Nanobody substitutions against a DUF2283 domain-containing protein

The target is a DUF2283 domain-containing protein from Thermoproteota.

Target sequence: MSVKEYRVRDLDKVWFEYDKQNDILYINFGDSTEEADEEFLSENGDVAFRIKEGRIISIMIIGLSTKAGFTVL

Starting nanobody: EVQLVESGGGVVQPGGSLRLSCAASGFTFSKHALYWYRQAAGIERELIAAIFGNGGGYYVDSVKGRFTISRDNSENTMYLQMNSLRAEDTGLYYCARFHPFGGSSARRRSGLVSWGQGTLVTVSS

However plausible, the structures and binding effects described here are computed, not measured.

The first mutant, G102D/S105P, changes the binder's CDR3, where G102 grazes target E17 and Y26 and S105 has no stable contact. It is predicted to be indistinguishable from the starting design, which remains the current lead. D102 forms a salt bridge with target R50, and P105 stays unengaged. Binder R107 gains a hydrogen bond to target N28 but also approaches R50, so repulsion may offset the new attractions.

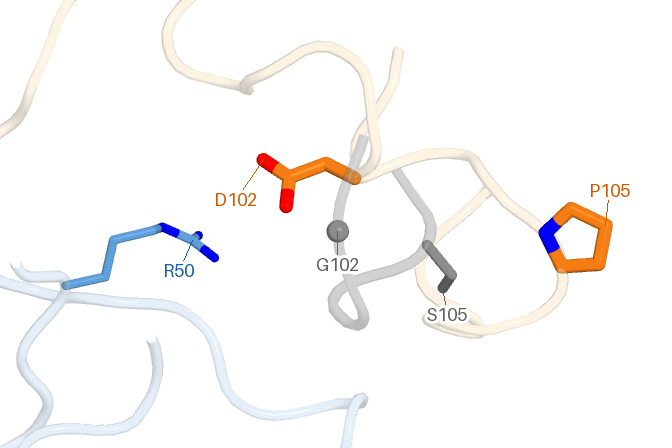
G102D/S105P beside target R50, with the old binder laid onto the new pose, old side chains in gray, new ones in orange and target residues in blue. Only one of the repeated predictions is pictured each time, with dashes for its possible hydrogen bonds; a bond that most other predictions lack is treated as absent in the text.

N54D/G103R replaces N54 in CDR2, which rests on target F40 and hydrogen-bonds to the L41 backbone, and G103 in CDR3, whose backbone bonds to target E17. Predicted binding worsens. No reliable pose emerges to explain why, though an aspartate may be unwelcome near the target's acidic D37–E39 stretch.

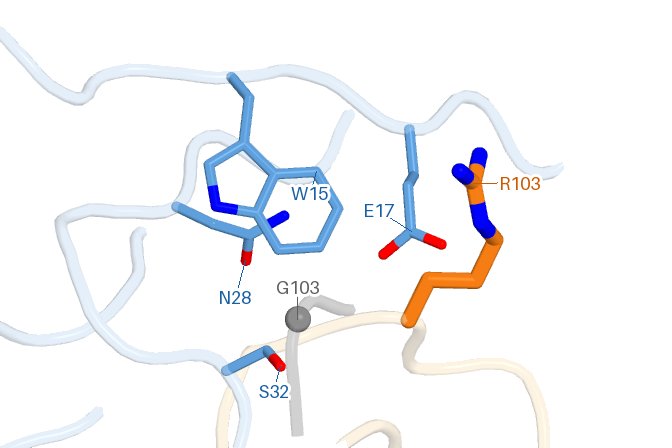
G103R, with the mutant laid onto the earlier design's pose, near target W15, E17, N28 and S32.

G56K/H99T changes a CDR2 glycine that only brushes target L41 and a CDR3 histidine that lies against target Y26. Modelling places it above the current lead, and both substitutions are kept. K56 extends along target L41, S42 and E43, T99 has little contact with Y26, and binder H32 settles against target D37. A long, positive side chain plausibly suits a patch that combines leucine with glutamate, although the two substitutions are not tested separately.

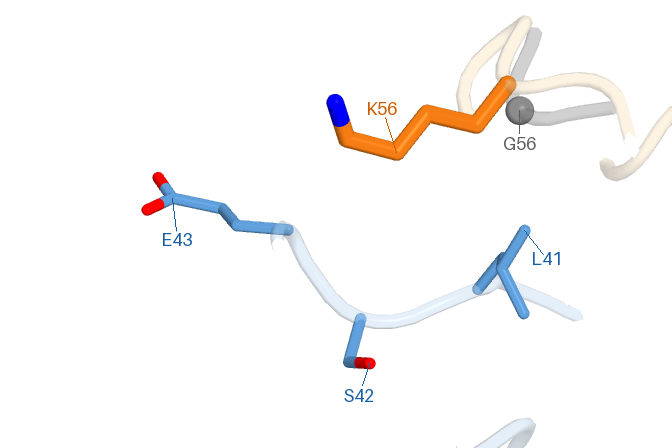
G56K beside target L41, S42 and E43.

G53S/F101W alters G53 in CDR2, which bonds backbone to backbone with target E39, and F101 in CDR3, which contacts target D19 and Y26 and bonds through its backbone to R50. Given this pair, the binder is expected to bind worse. S53 adds hydrogen bonds to target E38 and the E39 backbone, while W101 lies against target Y26 and R50. However, binder H32 leaves target D37 and binder K56 leaves target S42, suggesting that the new bonds come at the expense of the surrounding fit.

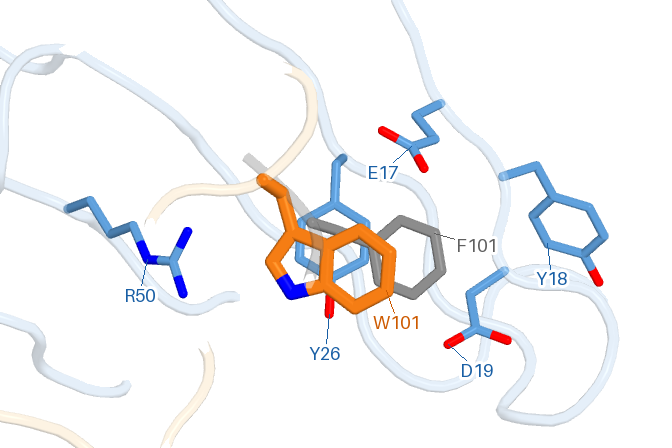
F101W near target E17, Y18, D19, Y26 and R50.

A33K/K56Y replaces A33 in CDR1, which sits against target E39 and bonds to it through the backbone, and the lysine lying along target L41 to E43. With both in place, predicted binding is far weaker than for the current lead. The mutant cannot be placed with confidence. Lysine may be too large for position 33 despite its complementary charge, and losing K56 could also contribute.

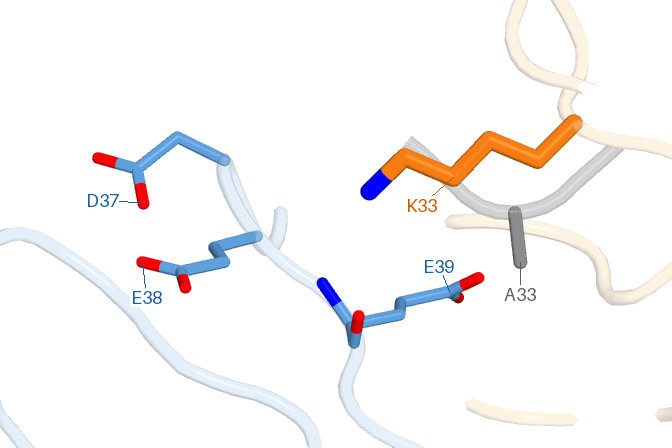
A33K near target D37, E38 and E39.

H32K/F98R changes H32 in CDR1, which bonds to the target's A36 backbone and rests on D37, and F98 in CDR3, which has no lasting contact. The prediction is tighter binding, and this mutant becomes the current lead. K32 only skims target A36, D37 and E39, R98 grazes target R50, and the backbone of binder G103 regains its bond to target E17. These sparse contacts do not account well for the gain; extra positive charge facing an acidic surface may help.

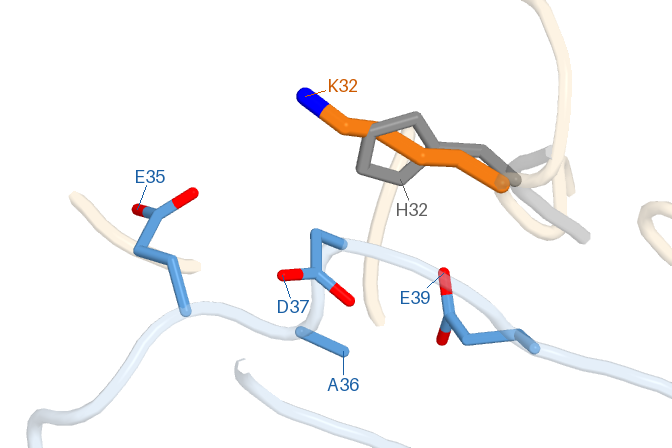
H32K beside target E35, A36, D37 and E39.

A33H/G57I enlarges the alanine against target E39 and a CDR2 glycine in slight contact with target L41. The computed verdict is much worse binding, with no dependable pose. As with A33K, crowding at E39 is a reasonable guess, but the isoleucine could also disturb CDR2.

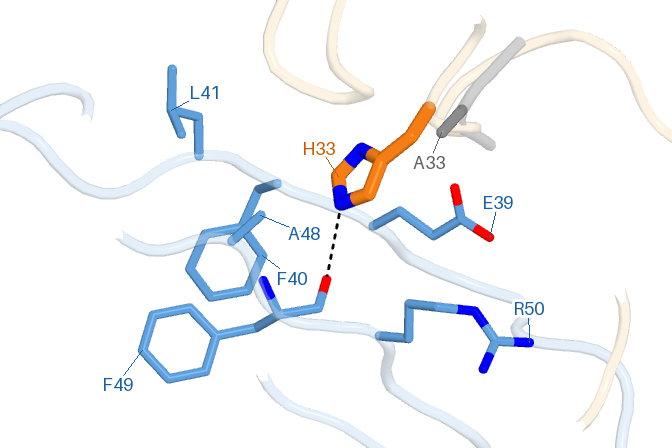
A33H near target E39, F40, L41, A48, F49 and R50.

K56H/T99Y replaces K56, which lies along target L41 to E43 and now forms a salt bridge with E43, and T99, which brushes target Y26. Modelling ranks it below the current lead. The pose shifts, H56 touches L41 and E43 without the salt bridge, and Y99 only just reaches target E35 and R50. A shorter, mostly neutral histidine probably serves E43 less well, though the tyrosine may share the blame.

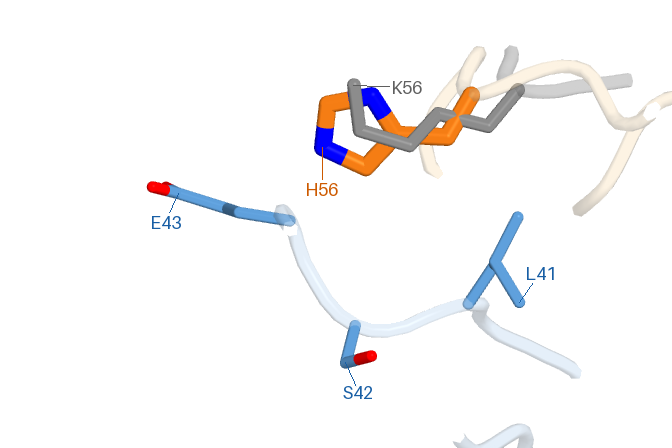
K56H beside target L41, S42 and E43.

G53K/F101I changes the glycine paired with the target's E39 backbone and the phenylalanine resting on target D19 and Y26. A binder given these substitutions is predicted to bind worse. In a shifted pose, K53 forms a salt bridge with target E38 but nears the like charge of target K4, and I101 merely grazes target E17. Binder K32, L47 and T99 gain hydrogen bonds, while N54 comes off target F40. The lost packing may outweigh the added polar contacts.

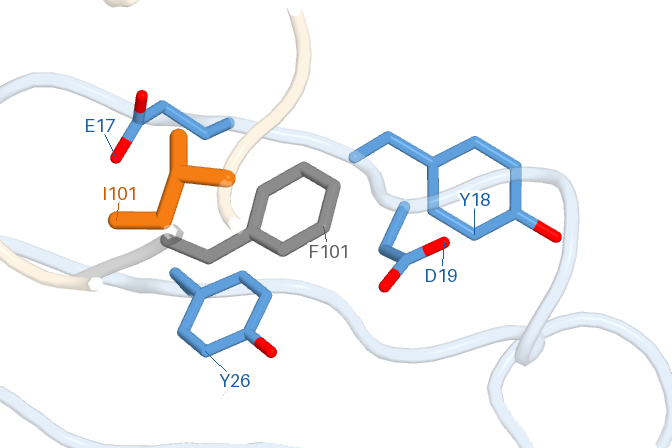
F101I near target E17, Y18, D19 and Y26.

P100G/F101W replaces a CDR3 proline with no stable contact and, again, the phenylalanine on target D19 and Y26. With these in place, modelled binding is stronger, and the mutant becomes the current lead. G100 brushes target S32 and R50, while W101 nestles among target Y26, E39, A48, F49, R50, S58, I59 and M60, its backbone bonding to N28. Binder K32 and R97 gain salt bridges to target E35 and E39 respectively, and the T99 backbone bonds to target R50. Tryptophan does not reach this site in G53S/F101W, so the flexible glycine may be what lets it in, although those mutants also differ at positions 32, 53 and 98.

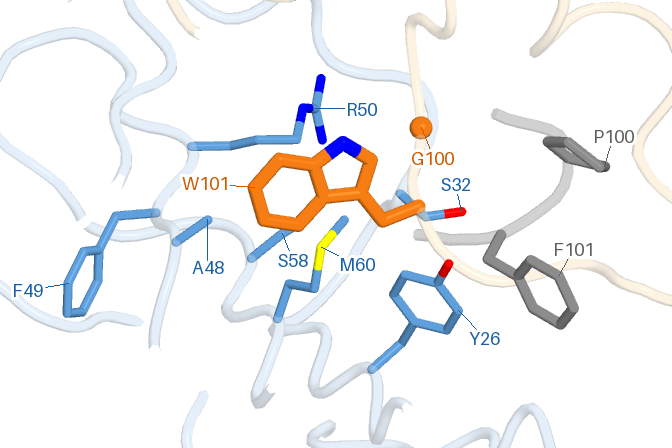
P100G/F101W among target Y26, S32, A48, F49, R50, S58 and M60.

G53H/G102N removes two glycines, the first bonded to the target's E39 backbone and the second lightly touching target E17 and Y26. Binding is predicted to be far looser. H53 keeps the backbone bond and meets target F40, while N102 contacts target W15 and bonds to N28. Meanwhile binder W101 loses its own bond to N28, R97 its salt bridge to target E39, and F52 its contact with target M60. The new side chains appear to displace more valuable interactions.

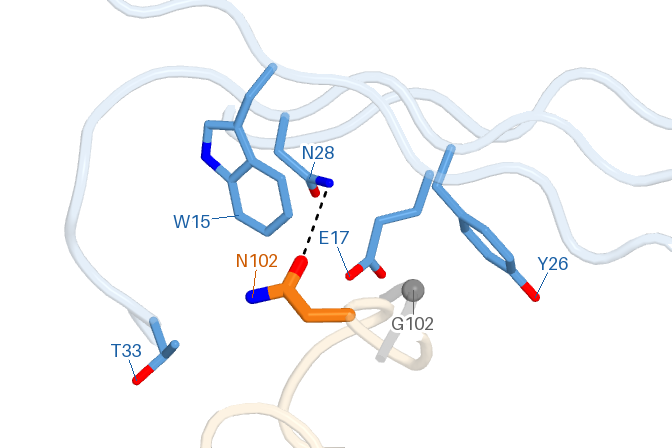
G102N near target W15, E17, Y26, N28 and T33.

K56R/R98I exchanges the lysine salt-bridged to target E43 and an arginine that now hydrogen-bonds to target Y26. Computed binding holds steady, and the current lead is unchanged. R56 still covers target L41 to E43, trading the salt bridge for a bond to the L41 backbone, and I98 only grazes target E39. This suggests that either long, basic residue suits position 56 and that the R98 bond is dispensable, unless opposing effects cancel.

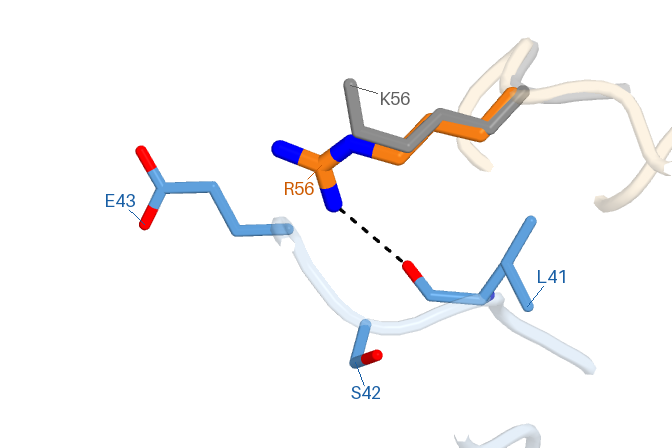
K56R beside target L41, S42 and E43.

F52G/G100E changes the CDR2 phenylalanine that spans target E39, F40, L41, A48 and M60, and the glycine that skims target S32 and R50. Modelling puts it far below the current lead. G52 retains only faint contact, and E100 lies against target S32 and T33. Contacts rearrange elsewhere: binder Y35 reaches target M60, but K32 loses its salt bridge and A33 its packing against target E39. Stripping the ring from a largely hydrophobic patch is probably costly, and the added negative charge may be too.

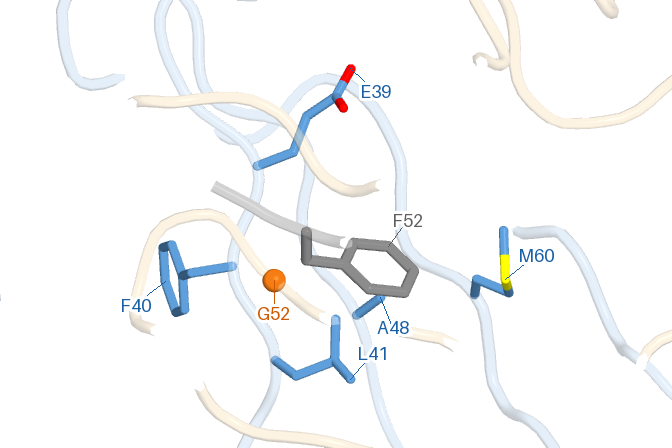
F52G beside target E39, F40, L41, A48 and M60.

Y58F/S104N alters Y58 in CDR2, which rests on target I24 and I62, and S104 in CDR3, which bonds to target E17 through both backbone and side chain. The mutant is expected to bind no differently and is not kept. F58 holds both isoleucine contacts, suggesting that the ring matters more than the hydroxyl. N104 gives up the E17 bonds with little apparent cost.

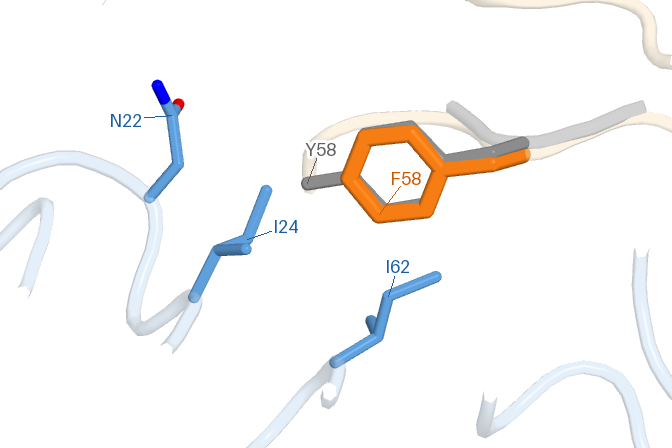
Y58F near target N22, I24 and I62.

N54W/G102Y replaces the asparagine that engages target F40 and the L41 backbone, and the glycine near target E17 and Y26. With the two aromatics in place, predicted binding is weaker. W54 stays on F40 and bonds to target E38 instead of L41. Y102 meets target W15 and bonds to S32, while binder S104 loses its backbone bond to E17. Losing the L41 bond or stiffening CDR3 could be responsible.

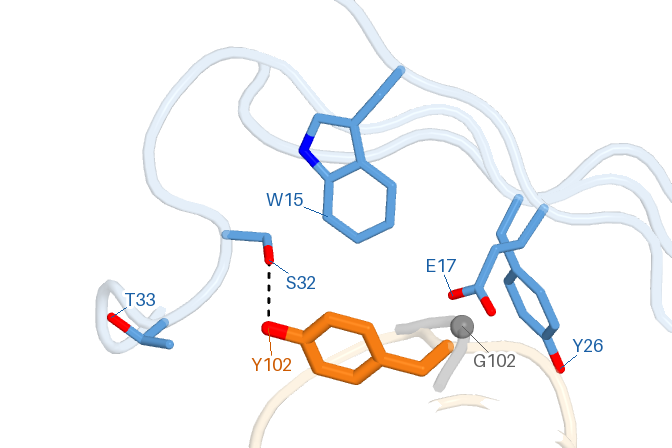
G102Y near target W15, E17, Y26, S32 and T33.

A33H/T99Y changes the alanine against target E39 and the threonine whose backbone bonds to target R50. The prediction is far looser binding, and no trustworthy pose is found. Every mutant that enlarges A33 fares this way, which points to a lack of room there, although T99Y also appears in an earlier losing pair.

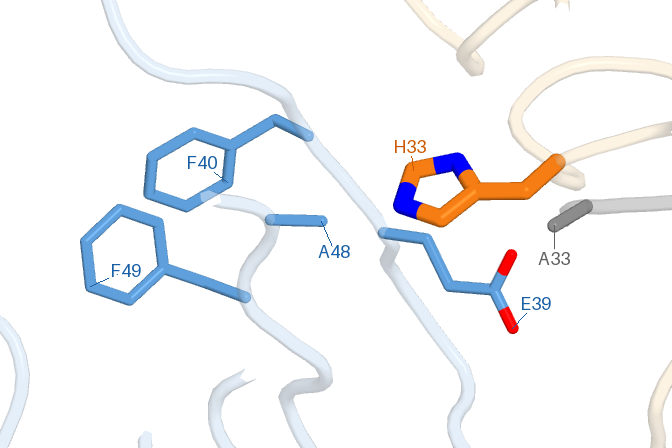
A33H near target E39, F40, A48 and F49.

The best design overall carries H32K/G56K/F98R/H99T/P100G/F101W. It is predicted to bind far better than the starting nanobody, with moderate confidence in the modelled interface.

Final nanobody: EVQLVESGGGVVQPGGSLRLSCAASGFTFSKKALYWYRQAAGIERELIAAIFGNGKGYYVDSVKGRFTISRDNSENTMYLQMNSLRAEDTGLYYCARRTGWGGSSARRRSGLVSWGQGTLVTVSS

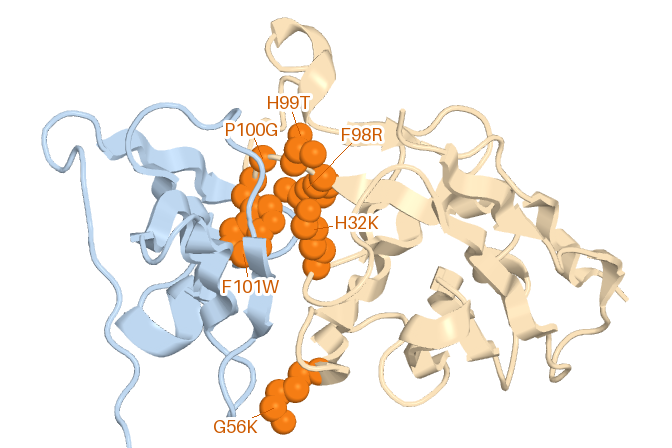
The final complex, with the target in pale blue, the binder in pale orange and side chains that differ from the start as orange spheres.

The predictions favor a binder that fits closely along the target's D37–L41 strand, using backbone hydrogen bonds from K31, A33 and G53, with alanine and glycine keeping the latter two positions small. In CDR2 they favor an aromatic ring at 52 against target F40, L41 and M60, asparagine at 54, lysine or arginine at 56 reaching toward target E43, and tyrosine or phenylalanine at 58. Basic residues at binder positions 32 and 97 complement target E35 and E39. In CDR3, the favored combination is glycine at 100 with tryptophan at 101, filling the site between target Y26, R50 and M60.

The predictions disfavor mutants that enlarge binder positions 33 or 53, replace N54, or remove the ring at 52 or 101, though each of these lessons is inferred from paired substitutions. New hydrogen bonds and salt bridges seem to offer little when they disturb the existing packing.